User: The target is a TetR family transcriptional regulator from Bhargavaea.

Target sequence: MTQELLLQAALQLYAKHGYQGASMRKIAEEVGIKPASIYFFFKNKEELFREVFKRTLARHNDAMRKTLQRHTDEPVEKIFAAMLRTTVDHHAGDRDEMATYISLVISPPTPDFQKQLDDYFSSFSIWLADALNDALRRDFPDITESEATSVIGQYVLLANGIFWSINIFSPNELAFQLRMAEQMLQASFTALQKKHN

Starting nanobody, numbered sequentially: EVQLVESGGGLVQAGGSLRLSCAASGFKHLIKEMTWYRQAPGKEREWVAAIDFLGGTTYADSVKGRFTISRDNSKNTVYLQMNSLKPEDTAVYYCNVEIMYVFRPSRNYWGQGTQVTVSS

Structure prediction before any mutation:
């Protein structure tokens, strides 16, 4: 209970003030405990924020993996669309988490946080590329490596383009951008179907 | 950890040929672009040739028609076939790989370089 409140307060203060501005004292005050009491839960600021970032990255990873599991038996074009939409929906509902994520990626506060981020994205990108490639080869057994790389590359381009704009666009503009990206993916799958079926 | 290892450099007479290789390891990602650069002593690093993930190739004017960049995706390896070599091609040749990540900016990685020396 108190530990979770401290982690949430740390996330919000980081999103607003950055790493330097999110002091252990301010975090304790936000939760309503004495500053010295925070050290009962976390040895230092680095350990507290290591847990904050670990949980933030894990929630994103879990959302993407659950979406793949829910859609695993659907046509590959539905899988690609669902994976695109889930990333947007996951982050659009939590402005502070997204702001923290952006700040961590752009300006990691220490080499340890840089390594934590690099390890996550290395593992996540491998898993995602393999999952999408498996779905493509299931539905298009004769797909060439060049074609599969192109479709996966298009997904990554669209996903990145929309993802980095989540906190910039209004909800209506974001919904429009997502709809357009889904239509672009569908056009690519239509072309594959004509060529291979 | 990402590692790039260049090989294939050496000493060759003008008019000769060399084939450079750059083997990438420590990842399995979408490689956005693989690029060769070169740097002669006392000069700035110069872009030479690039190949993107769709197989599109581009060349500096100074090497066009003499150099050919290619890749083997199964081995994560890029090649630079250098024909009709001239003394002005003498340089350390560096491989650069730009990796495209999902939900983070692309990142560039550099090799240690391989020496190419073209004698008169």
């Amino acid at each position: 209970m108190t530990q979770e409140l401290l982690l949430q307060a740390a996330l919000q203060l980081y999103a607003k003030h950055g790493y330097q501005g999110a002091s252990m004292r301010k975090i304790a005050e936000e939760v309503g405990i004495k500053p010295a009491s925070i050290y009962f839960f976390f040895k230092n600021k680095e350990e507290l924020f290591r847990e904050v970032f670990k949980r933030t990255l894990a929630r994103h990873n879990d959302a993407m993996r659950k979406t793949l599991q829910r859609h695993t038996d659907e046509p590959v074009e539905k899988i690609f669309a669902a994976m695109l939409r889930t990333t947007v929906d996951h982050h659009a509902g939590d402005r502070d988490e997204m702001a923290t994520y952006i700040s961590l990626v752009i300006s990691p506060p220490t080499p340890d946080f840089q390594k934590q981020l690099d390890d996550y994205f290395s593992s996540f990108s491998i898993w995602l590329a393999d999952a999408l490639n498996d779905a493509l080869r299931r539905d298009f057994p004769d797909i060439t490596e060049s074609e599969a790389t192109s479709v996966i590359g298009q997904y990554v381009l669209l996903a990145n383009g929309i993802f980095w704009s989540i906190n910039i666009f209004s909800p209506n503009e974001l919904a429009f951008q997502l709809r357009m990206a889904e239509q672009m993916l569908q056009a690519s799958f239509t072309a594959l179907q004509k060529k291979h079926n | 950890e990402v590692q790039l290892v260049e090989s294939g450099g050496g000493l060759v007479q003008a008019g000769g040929s060399l084939r450079l290789s750059c083997a990438a390891s420590g990842f399995k990602h979408l490689i956005k672009e693989m690029t060769w650069y070169r740097q002669a002593p006392g000069k700035e690093r110069e872009w030479v040739a690039a190949i993107d993930f769709l197989g599109g190739t581009t060349y500096a004017d100074s090497v066009k028609g003499r150099f050919t960049i290619s890749r083997d995706n199964s081995k994560n390896t890029v090649y630079l076939q250098m024909n009709s070599l001239k003394p002005e091609d003498t340089a350390v040749y560096y491989c650069n790989v730009e990796i495209m990540y999902v939900f983070r900016p692309s990142r560039n990685y550099w090799g240690q370089g391989t020496q190419v020396t073209v004698s008169s």

Advisor: All structures and binding effects here are computed predictions, not measurements.

User: What does mutating the nanobody with L30W/V102F do to binding?

Advisor: Predicted binding is essentially unaltered. In CDR1, W30 packs against target T149, I152 and G153, where leucine made only glancing contacts. In CDR3, F102 keeps valine's hydrophobic partners and adds target S125, A129, L132 and Y155. The extra bulk fits without evident benefit, so the starting design stays.

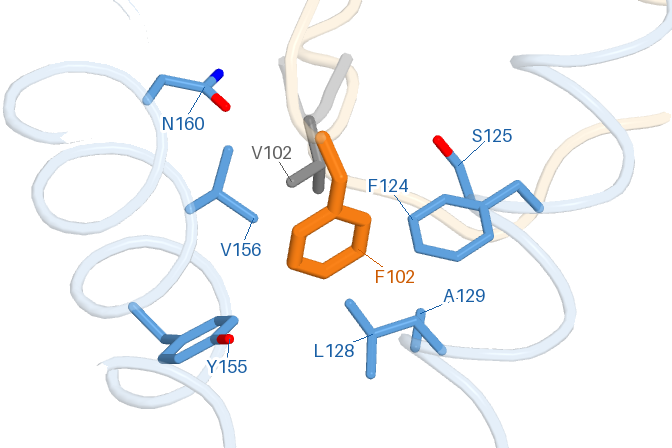
V102F near target F124, L128, Y155 and V156, with the old side chain gray, the new one orange and target residues blue. These views use one predicted model apiece and draw its polar contacts as dashes; the text goes by what most predictions agree on, which may be fewer bonds.

User: Does K28R/F53L hold the target more firmly?

Advisor: Yes, more firmly in the prediction, making this the best design so far. R28 only grazes target A129 and D130. In CDR2, L53 rests on target T149, whereas phenylalanine had no stable partner. Binder F103 also gains target M64, and binder P105 gains target V105. Added packing may explain the gain, but neither mutation is isolated.

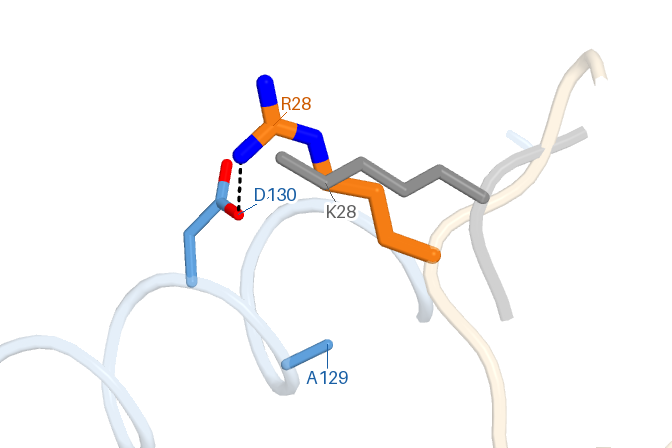
K28R beside target A129 and D130.

User: Does binding rise after L53D/Y101N/F103S?

Advisor: No, predicted binding falls sharply, with no reliable pose. Previously, L53 touched target T149, binder Y101 made a backbone hydrogen bond to target N160, and F103 filled a pocket of target H60, M64, T87, F124, A159 and F163. Serine probably leaves that largely hydrophobic pocket empty, though all three mutations could contribute.

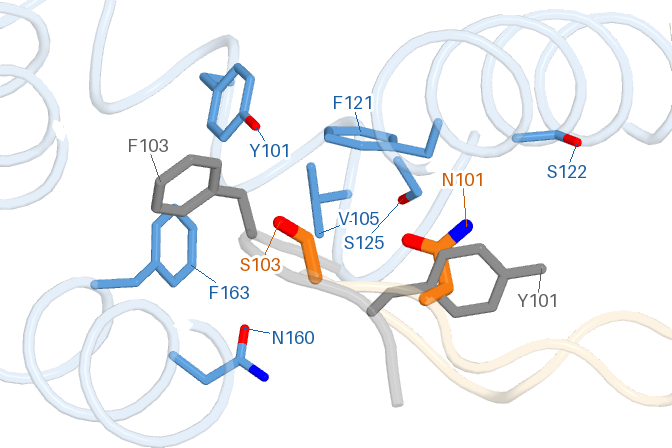
F103S and Y101N near target F121, S122, N160 and F163.

User: How does H29Q/R104P affect binding?

Advisor: Predicted binding suffers badly, again without a dependable pose. H29 has no stable contact in the best design so far, but R104 forms a salt bridge with target D118 and leans on target F121. Proline cannot make that bridge and restricts the backbone, plausibly disrupting CDR3.

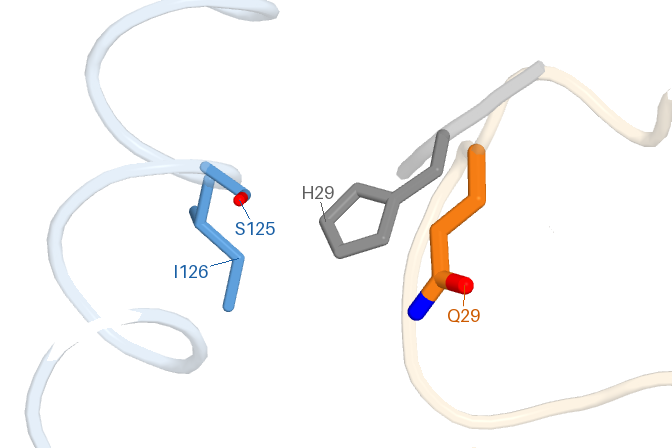
H29Q near target S125 and I126, with the variant laid onto the earlier pose.

User: Is the grip firmer with L30I/F103N?

Advisor: No, it is predicted to be weaker. I30 packs against target I152, where leucine merely brushed target V156. N103 hydrogen-bonds to target H60 and still touches F163, but loses target M64, T87, F124 and A159. A polar bond seems a poor exchange for the ring's packing.

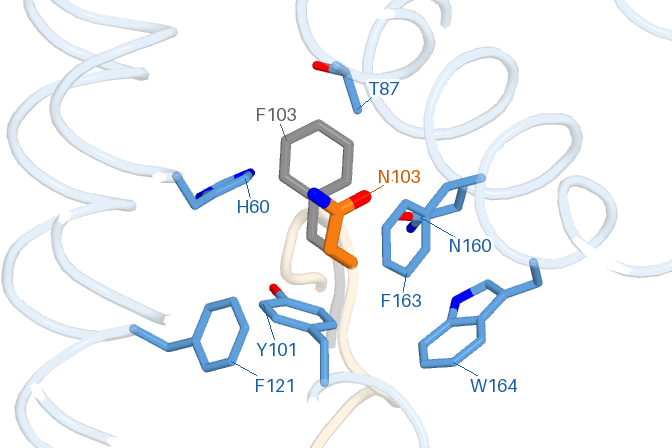
F103N among target H60, T87, Y101 and F163.

User: Does L53I/P105T increase binding?

Advisor: No, predicted binding stays about flat. I53 touches target T149 just as leucine did, while T105 gives up proline's contact with target V105, which therefore looks dispensable. K28R/F53L remains the best design so far.

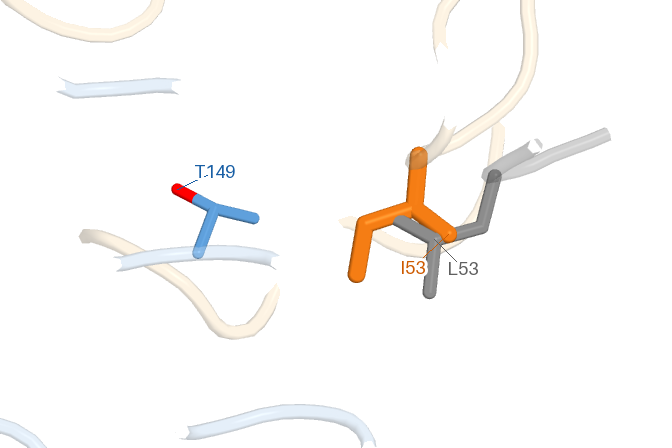
L53I beside target T149.

User: What is the effect of L53S/Y101L?

Advisor: Predicted binding improves, and both mutations carry forward. S53 gives up target T149, so that packing is apparently not essential. L101 keeps the backbone bond to target N160 and adds packing on target S122. Binder H29 gains a hydrogen bond to target N133, and binder R107 one to the backbone of target D118. Some hydrophobic contacts disappear, so the benefit may come from the loops settling differently.

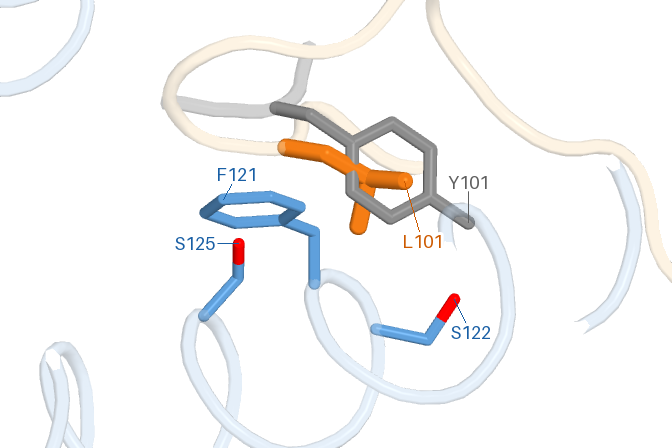
Y101L near target F121, S122 and S125.

User: Would H29Q/F103W bind more tightly than the best design so far?

Advisor: No, less tightly, according to the prediction. Q29 trades histidine's hydrogen bonds to target N133 and T149 for one to target E145. W103 stays in the pocket and bonds to the backbone of target A159, but binder V102 loses target F124. The larger ring may displace its neighbour, or the histidine bonds may be missed.

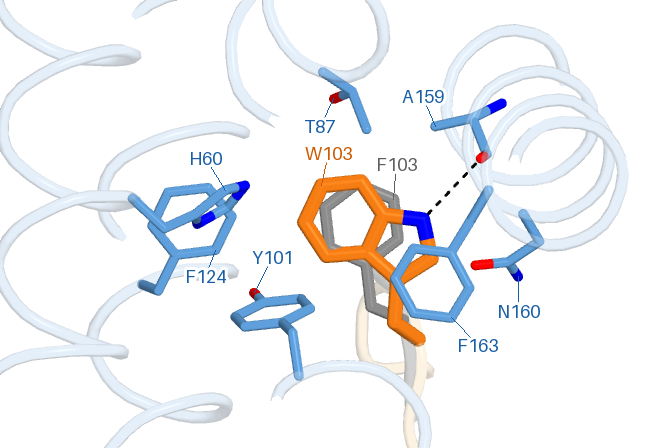
F103W among target H60, T87, F124, A159 and F163.

User: Does binding go up with L101W/V102K?

Advisor: No, predicted binding drops steeply, and no trustworthy pose emerges. L101 lay against target S122, and V102 against target F124 and V156. Lysine would bring a charge into that hydrophobic patch, a likely penalty, although tryptophan's bulk may also interfere.

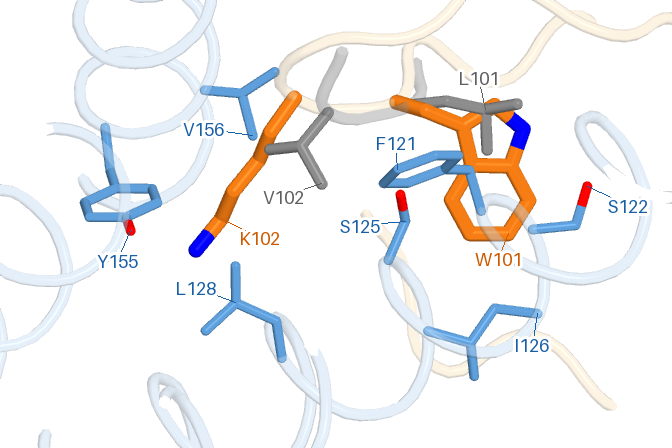
V102K and L101W near target S122, L128 and V156, with the variant laid onto the earlier pose.

User: How does binding respond to R28V/L101F/F103Y?

Advisor: It suffers in the prediction. R28, though near positively charged target R137, forms a salt bridge with target E145 in the best design so far, and valine removes it. F101 keeps leucine's contacts, and Y103 adds a hydrogen bond to target T87. Binder R107 also changes its polar partners. The lost bridge or the cost of burying a hydroxyl could be responsible.

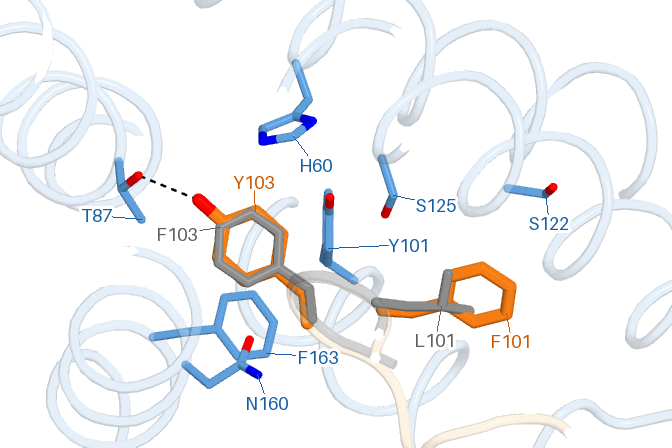
F103Y and L101F near target H60, T87, S122 and F163.

User: Does E33R/T58S/R104Y leave the target more firmly bound?

Advisor: Yes, the predicted hold is firmer, and this becomes the best design so far. Binder positions 33 and 58 have no stable target contact before or after. Y104 replaces the salt bridge to target D118 with a hydrogen bond, keeps target F121 and adds target V105 and L117. Tyrosine plausibly suits this mixed surface by offering both a ring and a hydroxyl, though the other mutations may help indirectly.

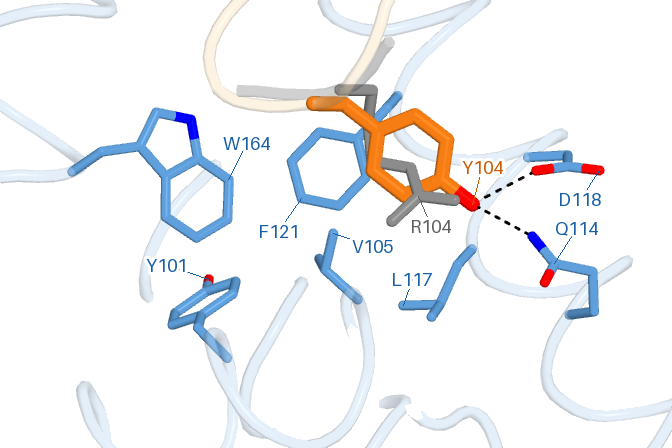
R104Y among target V105, L117, D118 and F121.

User: Does L30I/F103L raise binding?

Advisor: No, computed binding falls. I30 keeps target S125 and I126 but loses A129. L103 retains target T87, A159 and F163 while losing H60, M64 and F124. Leucine is hydrophobic but seems too small for the pocket, although L30I may share the blame.

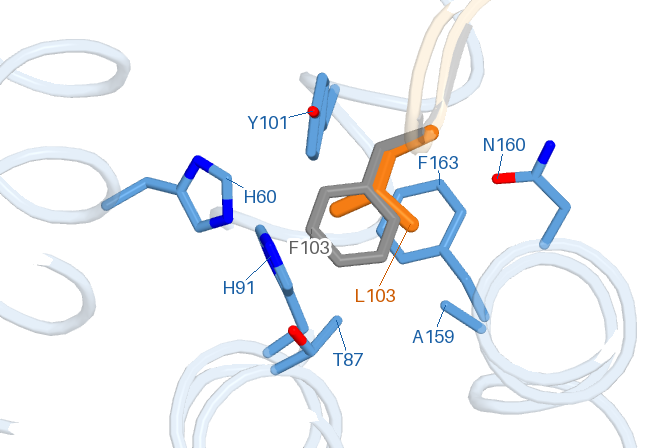
F103L among target H60, T87, A159 and F163.

User: What happens to binding with F103Y/Y104N?

Advisor: It is predicted to weaken. Y103 again bonds to target T87, but loses target M64. N104 retains a hydrogen bond to target D118 and contact with F121, yet no longer reaches target V105 or L117. This suggests that the ring's packing at 104 matters alongside the hydrogen bond.

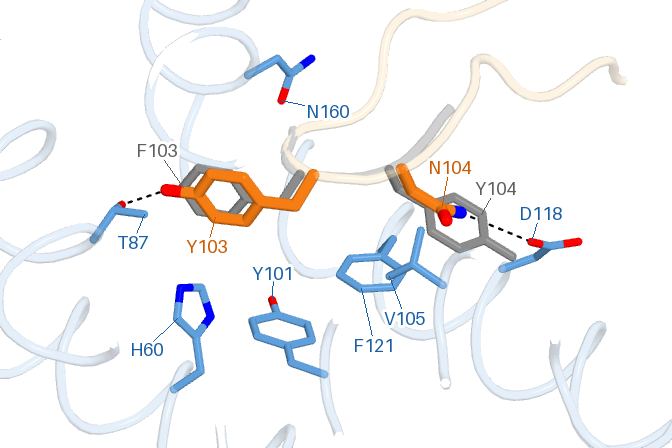
F103Y and Y104N near target H60, T87, D118 and F121.

User: Is M100W/F103W/R107Y a tighter binder?

Advisor: No, it is modelled as a weaker one. W100 extends methionine's contact with target V156 to G153 and L157, while W103 loses target A159. Y107 rests against target D118 but cannot form arginine's salt bridge. The added aromatic surface apparently fails to offset those losses.

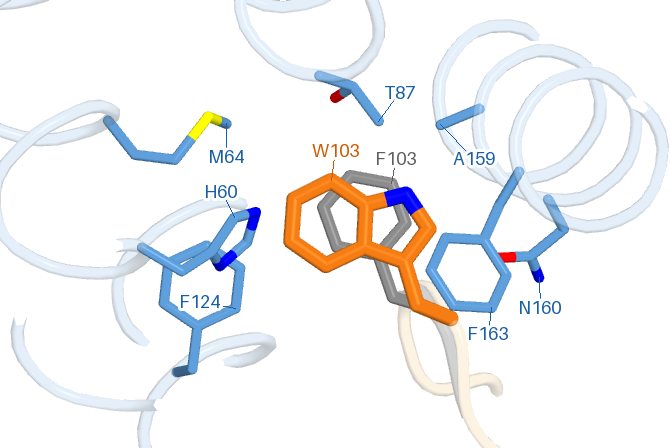
F103W among target H60, M64, T87, F124 and F163.

User: Does binding climb after F27I/Y104T?

Advisor: No, predicted binding declines. I27 touches target I126 as phenylalanine did, though binder L30 loses that contact. T104 keeps only target F121, giving up V105, L117 and the bond to D118. Threonine is probably too short to span this patch.

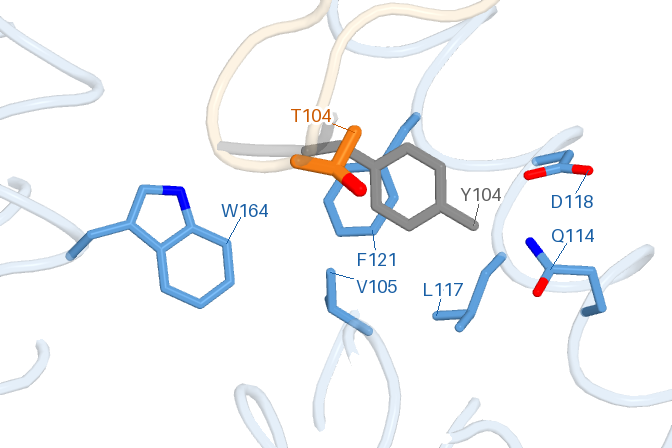
Y104T near target V105, L117, D118 and F121.

User: Which design is best overall, and what does this target want?

Advisor: The best carries K28R/E33R/F53S/T58S/Y101L/R104Y. It is predicted to bind far better than the start, with a confidently modelled interface.

Final sequence: EVQLVESGGGLVQAGGSLRLSCAASGFRHLIKRMTWYRQAPGKEREWVAAIDSLGGTSYADSVKGRFTISRDNSKNTVYLQMNSLKPEDTAVYYCNVEIMLVFYPSRNYWGQGTQVTVSS

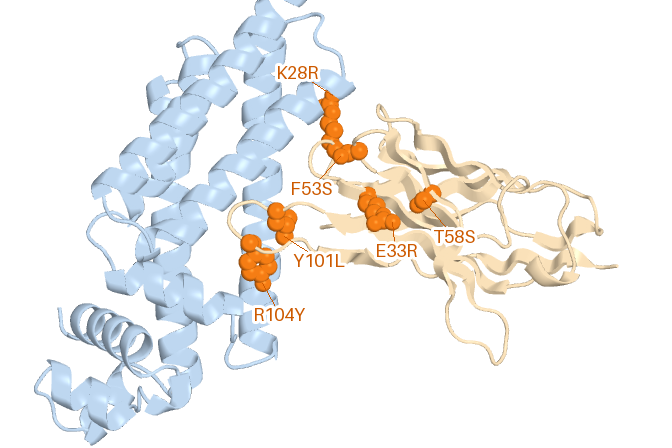
The final complex, with the target pale blue, the binder pale orange and side chains that differ from the start as orange spheres.

The predictions favor a hydrophobic CDR3 core. Binder F103 fills the pocket of target H60, M64, T87, F124, A159 and F163; every variant replacing it fares worse, though always alongside other mutations. Position 102 suits valine or phenylalanine against target F124, L128 and V156. The backbones of binder 101 and 103 bond to target N160.

Around that core, they favor binder Y104 across target V105, L117, D118 and F121, and binder R107 pairing with target D118. In CDR1, R28 pairs with target E145, H29 bonds to target N133 and T149, and hydrophobic F27 and L30 cover target I126.

They argue against charge at binder 102, smaller, larger or more polar residues at 103, and proline or short side chains at 104. Extra bulk alone brings no predicted gain.